Engineer: The target is a bacterial MoaF-like domain-containing protein: MTEKDRKLILDGKTIDYTYEGGWRFKVLFYNGLAAYQFLGDDGETVSNSNEDIPYNSRIIRDDLYHVVWHEKNIGDLVSLVIDTEKNRIHSAALLDYRGSKPILHFESGDIHDFSDE

The starting nanobody, numbered sequentially along its chain, is: QVQLQESGGGLVQPGGSLRLSCAASGRISFIIDMSWFRQAPGKEREFVATADWITGSTFYADSVQGRFTVSRDNAKNTVYLQMNSLKPEDTAVYYCAILLLRSPTPPIEYWGQGTQVTVSS

The predicted pose of the binder on its target:
């Protein structure tokens, strides 16, 4: 399986979710890339990702996905587990890993929508 | 890496003015806001003013309303604090903070090292 083949698993999907802390995001997967948007409370787009980022993914089982991407330009590594059976998302991310105070994000949230674009 | 550099602190007489600057550098993603805080000896750090990057709005603590003005230069990723009619109780270390959105994760707050402002006759 090539890198391209692995990335096709989530292509065409969009996920809209809110972390337990209240921050809401939308991620689009296409052409082996991930793009994301920060959303306001009413679902409006506040900002977009600066670039589309290659992602790797796997199906752990039906309704359970694991996706990872690496934003090299800002030094962030993101891992999401997407549970469409329970409508939960689980994030583990290492943020600003080249900086003096890297931050581990470890937070779950609720999926509002996981659908075809 | 993200860095904040404050400047403009110093010693000034009561009634005087100072202008603080804070420039963000490094890998700057999406700025939600930049803010000023201060900490006087023996006290907790307190909010002074915020420049909201999304809306353009400004917000002030009651103790500085009408005397301090926060402003921004988006092209330089810089926030300013114009401090007028300074009083001895404004004496503190002034800190710059930035709230950055990175990745699809909650925003991250970064802090500067602080700059001393002393109001004394």
């Amino acid at each position: 399986m090539t890198e391209k083949d692995r990335k096709l698993i989530l292509d065409g999907k969009t996920i809209d979710y809110t972390y337990e802390g209240g921050w809401r995001f939308k991620v689009l997967f296409y052409n082996g890339l991930a793009a994301y948007q920060f959303l306001g409370d009413d679902g409006e787009t506040v900002s977009n990702s600066n670039e589309d980022i290659p992602y790797n993914s796997r199906i752990i089982r039906d309704d359970l996905y694991h996706v990872v991407w690496h934003e090299k330009n800002i030094g962030d590594l993101v891992s999401l587990v997407i549970d469409t059976e329970k409508n939960r998302i689980h994030s583990a991310a290492l943020l600003d890993y080249r900086g003096s105070k890297p931050i581990l994000h470890f937070e779950s949230g609720d999926i509002h929508d996981f659908s075809d674009e | 890496q993200v860095q904040l550099q404050e400047s403009g602190g110093g010693l000034v007489q009561p009634g005087g003015s100072l202008r603080l600057s804070c420039a963000a550098s490094g890998r700057i993603s999406f700025i939600i806001d930049m803010s000023w805080f201060r900490q006087a000896p023996g006290k907790e750090r307190e909010f002074v003013a915020t420049a909201d990057w999304i809306t353009g709005s400004t917000f002030y603590a009651d103790s500085v309303q009408g005397r301090f003005t926060v402003s921004r230069d988006n092209a330089k990723n810089t926030v300013y604090l114009q401090m007028n009619s300074l009083k001895p109780e404004d004496t503190a270390v002034y800190y710059c903070a930035i709230l950055l959105l990175r990745s699809p994760t909650p925003p991250i707050e970064y802090w500067g090292q602080g700059t001393q402002v002393t109001v004394s006759s």

Analyst: The structures and effects on binding all come from computation, so they are plausible estimates rather than measurements.

Engineer: For F30L, in the binder's CDR1, which way does binding move?

Analyst: Neither way, by the prediction. Phenylalanine lies against the target's V46 and S47, while leucine keeps only S47. A smaller hydrophobic side chain seems adequate here, but the starting design remains the incumbent.

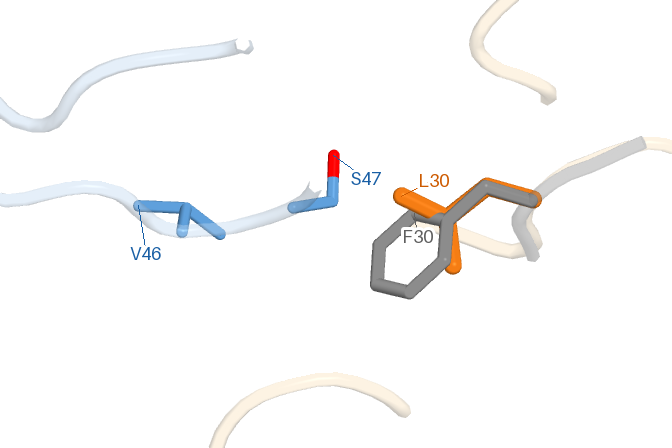
F30L beside target V46 and S47, with the old side chain gray, the new one orange and target residues blue. Here and below, any dashes link polar atoms that lie close in one sampled model; the text follows the consensus of the predictions, so the two can differ.

Engineer: After S103I, in CDR3, how well does the nanobody bind?

Analyst: Probably less well than before. Serine hydrogen-bonds to the target's E71 and D76, and through its backbone to Y36. The mutant has no reliable predicted pose, but isoleucine lacks a hydroxyl and plausibly suits those acidic neighbors poorly.

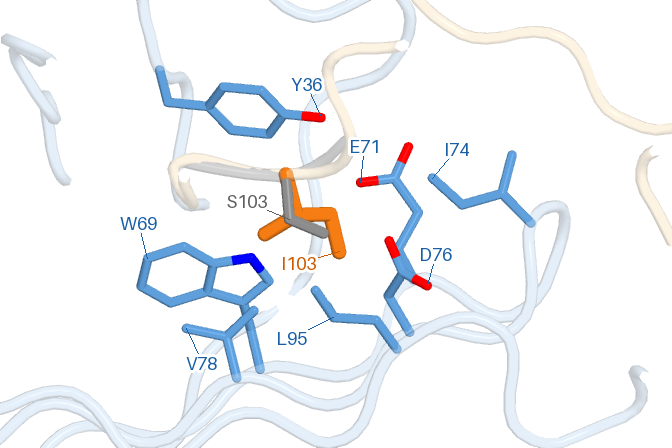
S103I with target Y36, E71 and D76.

Engineer: Should I32F/P107V, spanning CDR1 and CDR3, bind worse than the incumbent?

Analyst: Yes, it is predicted to bind far worse. Both original residues touch the target's W23, and the isoleucine also meets F38. The mutant cannot be placed with confidence, and either mutation could be responsible.

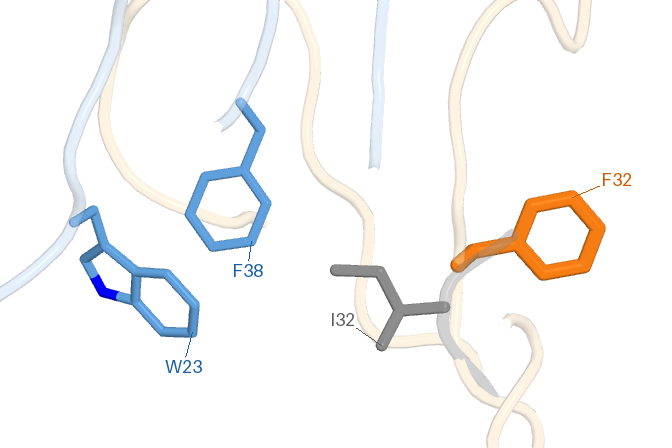
I32F with target W23 and F38.

Engineer: What direction does binding take with S29F, in CDR1?

Analyst: Upward: predicted binding improves, and this becomes the incumbent. Serine makes no consistent contact, whereas phenylalanine spreads over the target's Y36, F38, S47, N48 and S49. The ring probably helps by covering strand surface that serine leaves unused.

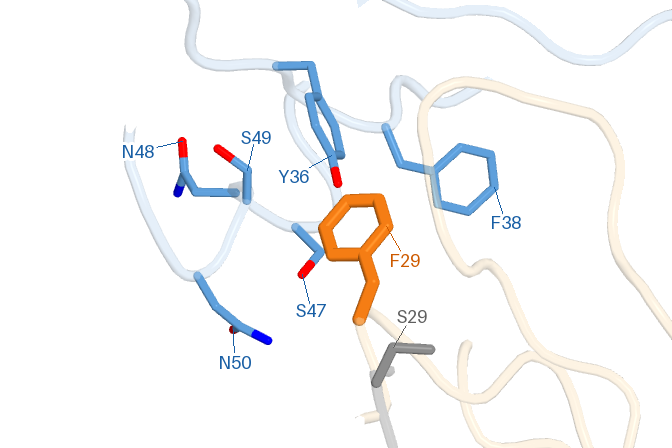
S29F with target Y36, F38, S47, N48 and S49.

Engineer: How does the binder fare after L101F/P107Q, both in CDR3?

Analyst: Probably far less well than before. Leucine rests on the target's F25 and F38, and proline on W23. With no dependable pose for the mutant, I can only suggest that added bulk, added polarity or a looser loop disturbs the fit to these rings.

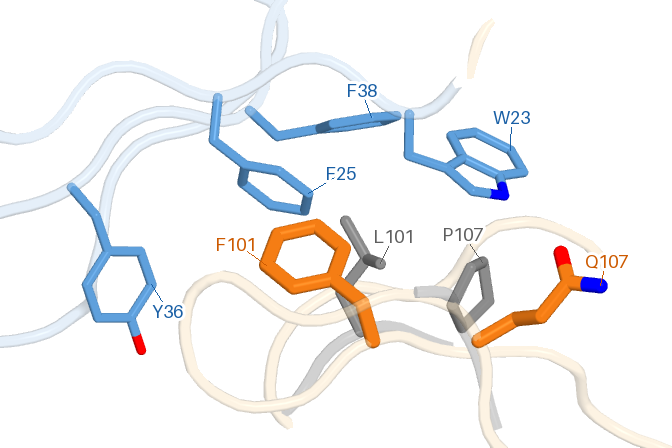
L101F/P107Q with target W23, F25 and F38.

Engineer: Would P104A, in CDR3, bind worse than the incumbent?

Analyst: No, it is expected to bind about the same. Alanine keeps proline's backbone hydrogen bond to the target's Y19 and its packing against F25 and Y36, though it loses W69. The proline ring appears dispensable, but the incumbent stays.

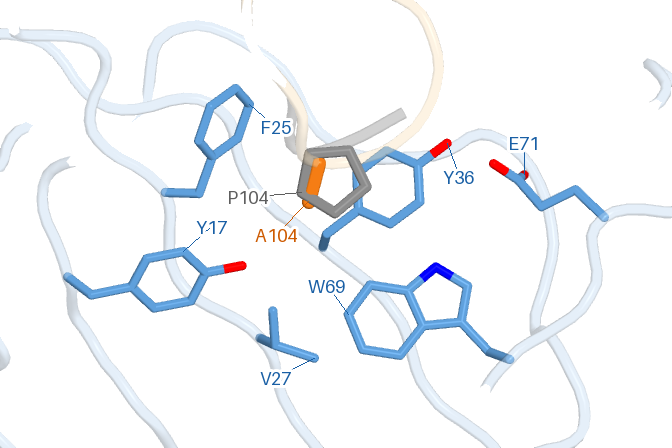
P104A with target F25, Y36 and W69.

Engineer: Which way does L101F alone move binding?

Analyst: Downward: predicted binding deteriorates. Phenylalanine retains leucine's contacts with the target's F25 and F38 and adds W23. However, the binder's F29 loses the target's Y36, F38 and S47, so the larger ring may be crowding CDR1 out of place.

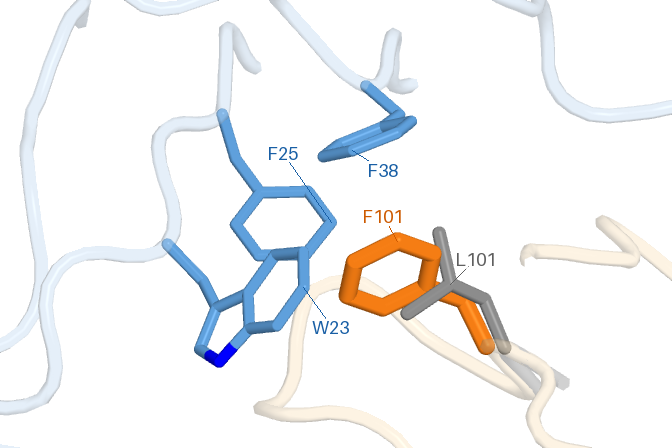
L101F with target W23, F25 and F38.

Engineer: And how well does it bind after L101I?

Analyst: Probably better than before, making S29F/L101I the incumbent. Isoleucine touches the same target residues as leucine, F25 and F38, while the binder's F29 additionally reaches the target's Q37. So small a contact change explains little; perhaps branching nearer the backbone gives a snugger fit without extra volume.

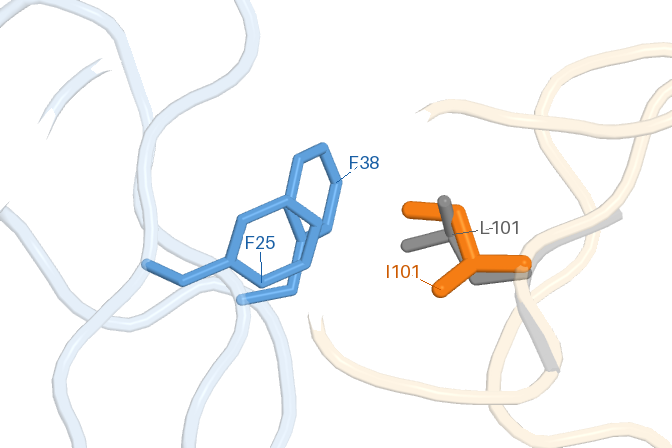
L101I with target F25 and F38.

Engineer: Should we expect F29S/F30G to bind worse than the incumbent?

Analyst: Yes, far worse in the prediction. Serine at 29 hydrogen-bonds to the target's Y36 but gives up the rest of the ring's broad footprint. Glycine at 30 loses the target's F38, V46 and S47. Stripping this CDR1 packing probably causes the drop, though each mutation's share is unclear.

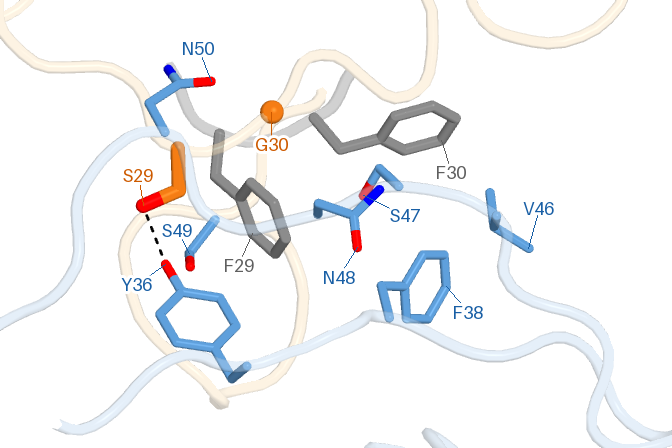
F29S/F30G with target Y36, F38 and V46 through N50.

Engineer: For T105Q, in CDR3, does binding go up or down?

Analyst: No change is predicted. Threonine touches the target's L95 and H105. Glutamine keeps both, reaches A93 and hydrogen-bonds to Y19, S91 and H105. Those bonds may only repay the cost of taking an amide out of water, and the incumbent stays.

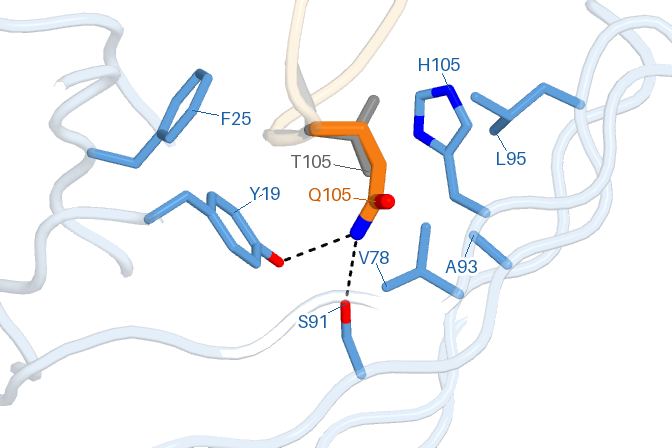
T105Q with target Y19, S91, A93, L95 and H105.

Engineer: How well does it bind with T105Y instead?

Analyst: Probably about as well as before, so this is not carried forward. Tyrosine extends threonine's packing to the target's Y19, S91, A93 and E107, and hydrogen-bonds to its H105 and the backbone of its H105 and F106. Meanwhile, the binder's R27 trades a salt bridge with target E51 for a hydrogen bond to target Y36, and this CDR1 rearrangement may offset the gain.

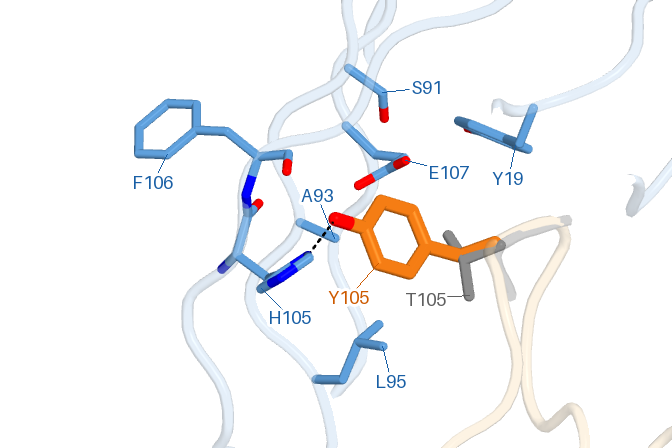
T105Y with target Y19, S91, A93, L95, H105, F106 and E107.

Engineer: Does P104I/T105L bind worse than the incumbent?

Analyst: Yes, it is predicted to. Isoleucine keeps proline's contacts and adds the target's V27 and V78, while leucine adds A93 to threonine's. The binder's R27 again loses its salt bridge, but that also happens with T105Y, so the contacts don't settle the cause. The two larger side chains may overfill the site.

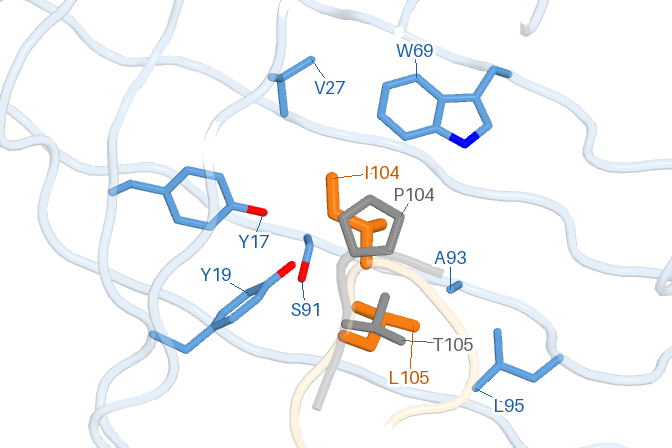
P104I/T105L with target Y19, V27, W69, A93 and L95.

Engineer: What is the direction of change for Y110R, at the end of CDR3?

Analyst: Predicted binding stays about level, and the incumbent stands. Tyrosine hydrogen-bonds to the target's D96. Arginine forms a salt bridge there, hydrogen-bonds to the target's K101 backbone and touches its I103. Either polar partner seems to serve this loop aspartate.

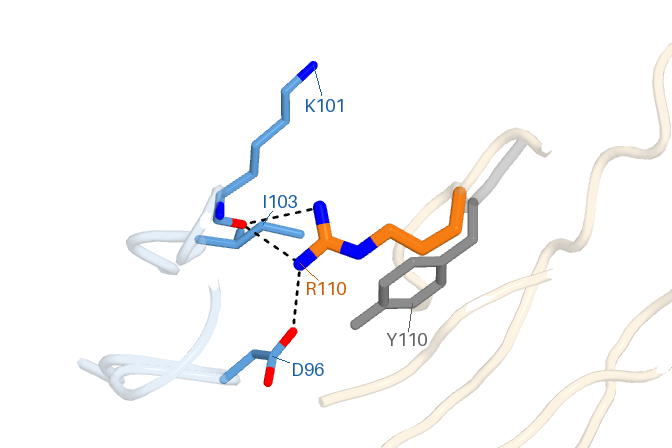
Y110R with target D96, K101 and I103.

Engineer: After P107I on its own, how well does it bind?

Analyst: Probably far less well than before. Isoleucine still touches the target's W23, as proline does, so the local contacts don't explain the loss. Proline may hold CDR3 in shape, or lie against tryptophan in a way isoleucine cannot. This also makes losing that proline a suspect in the earlier P107V and P107Q combinations.

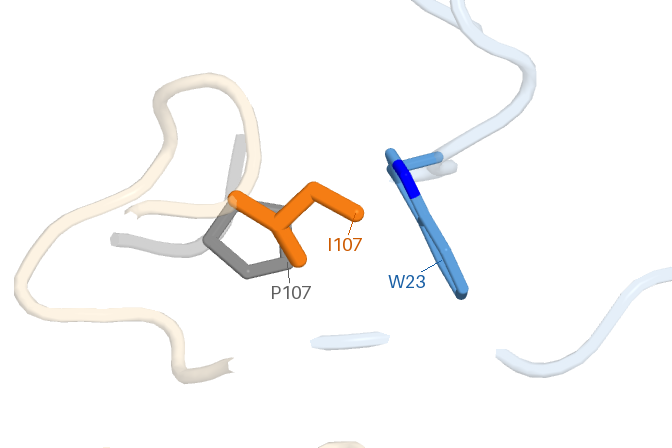
P107I with target W23.

Engineer: Should S103R bind worse than the incumbent?

Analyst: Yes, the prediction is far worse. Arginine replaces serine's hydrogen bond to the target's D76 with salt bridges to E71 and D76, and also touches V78. But the binder's F29 loses the target's Y36, Q37 and S47. The charge is complementary, so I suspect the side chain is too large.

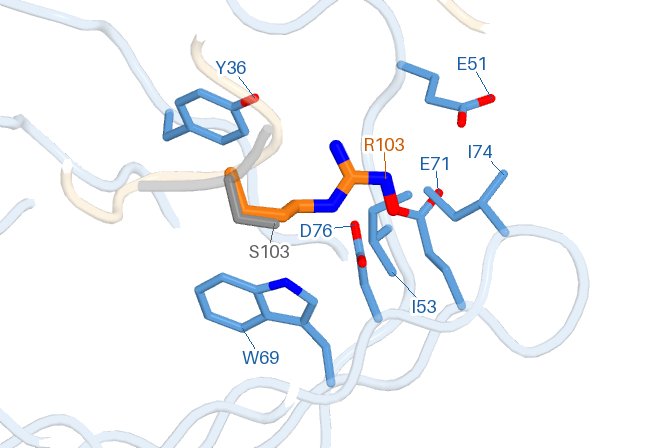
S103R with target Y36, E71 and D76.

Engineer: Which way does binding go for R102K/P106L, both in CDR3?

Analyst: Sharply downward, in the prediction. Lysine preserves arginine's salt bridges to the target's D76 and D96 and its hydrogen bond to the I74 backbone. Leucine keeps the target's H105 but loses proline's packing on Y19 and W23. That points toward P106L, although neither mutation appears alone.

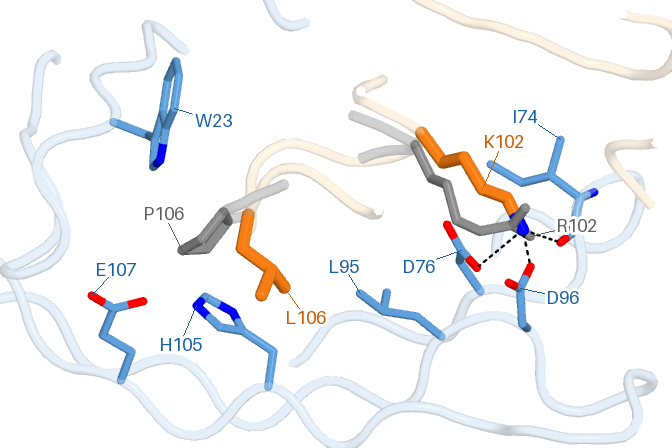
R102K/P106L with target W23, I74, D76, D96 and H105.

Engineer: How well does it bind after P104A/T105Y?

Analyst: Probably better than before, and both mutations join the incumbent. Alanine keeps proline's packing on the target's F25, Y36 and W69, but drops the backbone hydrogen bond to Y19. Tyrosine reaches beyond threonine to the target's Y19, V78, A93 and E107, and hydrogen-bonds to its H105. Each mutation alone is roughly neutral, although P104A alone predates L101I. Perhaps the smaller, less constrained alanine lets tyrosine settle in.

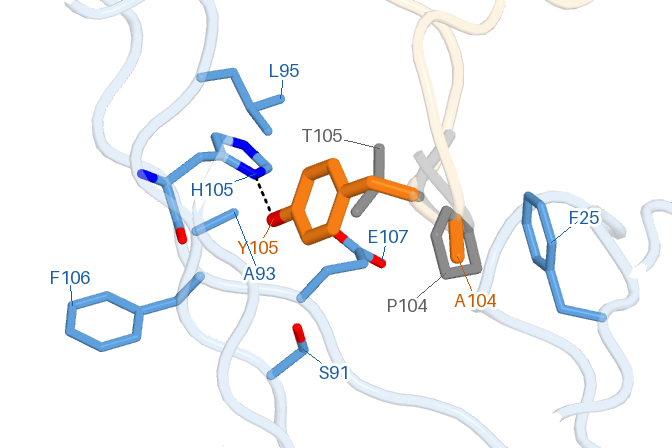
P104A/T105Y with target F25, A93, L95, H105 and E107.

Engineer: Would S103N bind worse than this incumbent?

Analyst: Yes, it is expected to bind far worse, and its pose is uncertain. Serine hydrogen-bonds to the target's D76, which asparagine could do in principle. With hydrophobic, charged and neutral polar replacements all faring poorly, serine's small size probably matters.

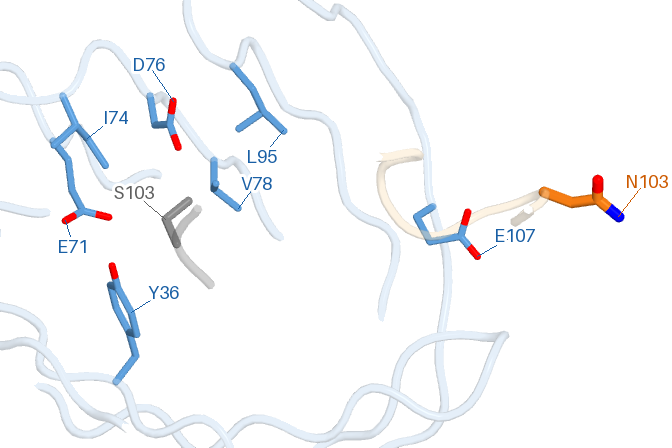
S103N laid onto the earlier design's pose, with target Y36, E71 and D76.

Engineer: For A104K/P107F, which way does binding move?

Analyst: Steeply downward, by the prediction, with no trustworthy pose. Lysine would bring a long, charged chain to where alanine nestles among the target's F25, Y36 and W69. Phenylalanine replaces the proline that rests on W23. Either could account for the loss.

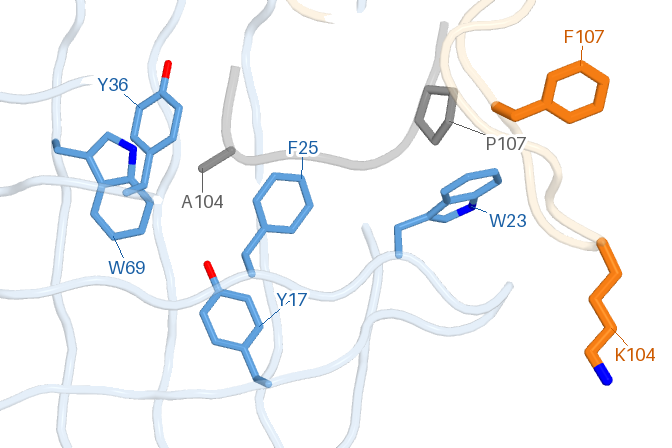
A104K/P107F laid onto the earlier design's pose, with target W23, F25, Y36 and W69.

Engineer: Which design comes out best overall?

Analyst: S29F/L101I/P104A/T105Y, which has a confidently modelled interface and is predicted to bind far better than the start. Its sequence is: QVQLQESGGGLVQPGGSLRLSCAASGRIFFIIDMSWFRQAPGKEREFVATADWITGSTFYADSVQGRFTVSRDNAKNTVYLQMNSLKPEDTAVYYCAILLIRSAYPPIEYWGQGTQVTVSS

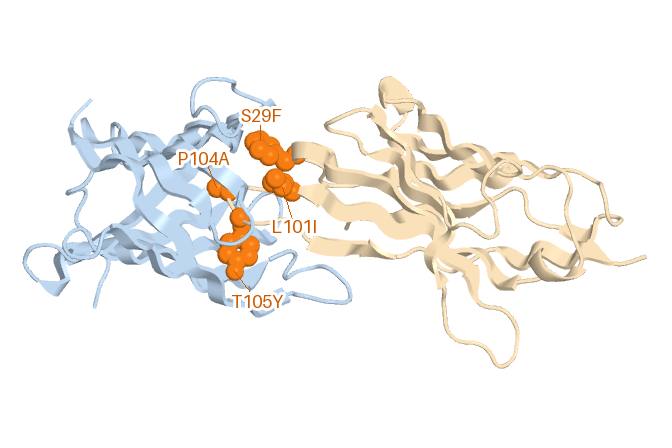
The final complex, with the target pale blue, the binder pale orange and the side chains that differ from the start as orange spheres.

Engineer: So what does this target want from a binder?

Analyst: The predictions favor closely fitted packing on its aromatic strands, mostly from CDR3 with support from CDR1. In CDR1, they favor phenylalanine at 29, covering the target's Y36, F38, N48 and S49, with phenylalanine or leucine at 30. In CDR3, they favor isoleucine at 101 against the target's F25 and F38, and alanine at 104 paired with tyrosine at 105, which lies along the target's Y19, L95 and H105.

The target's acidic D76 and D96 are met by the binder's R102, with a small serine at 103 beside D76 and tyrosine or arginine at 110 beside D96. The binder's P107 should stay against the target's W23, and probably P106 too, though the evidence for that is less direct.

The predictions disfavor phenylalanine at binder position 101, larger residues at 103, enlarging 104 and 105 together, and stripping both CDR1 rings. Extra contacts or salt bridges alone are a poor guide, since several designs gain them without any improvement in predicted binding.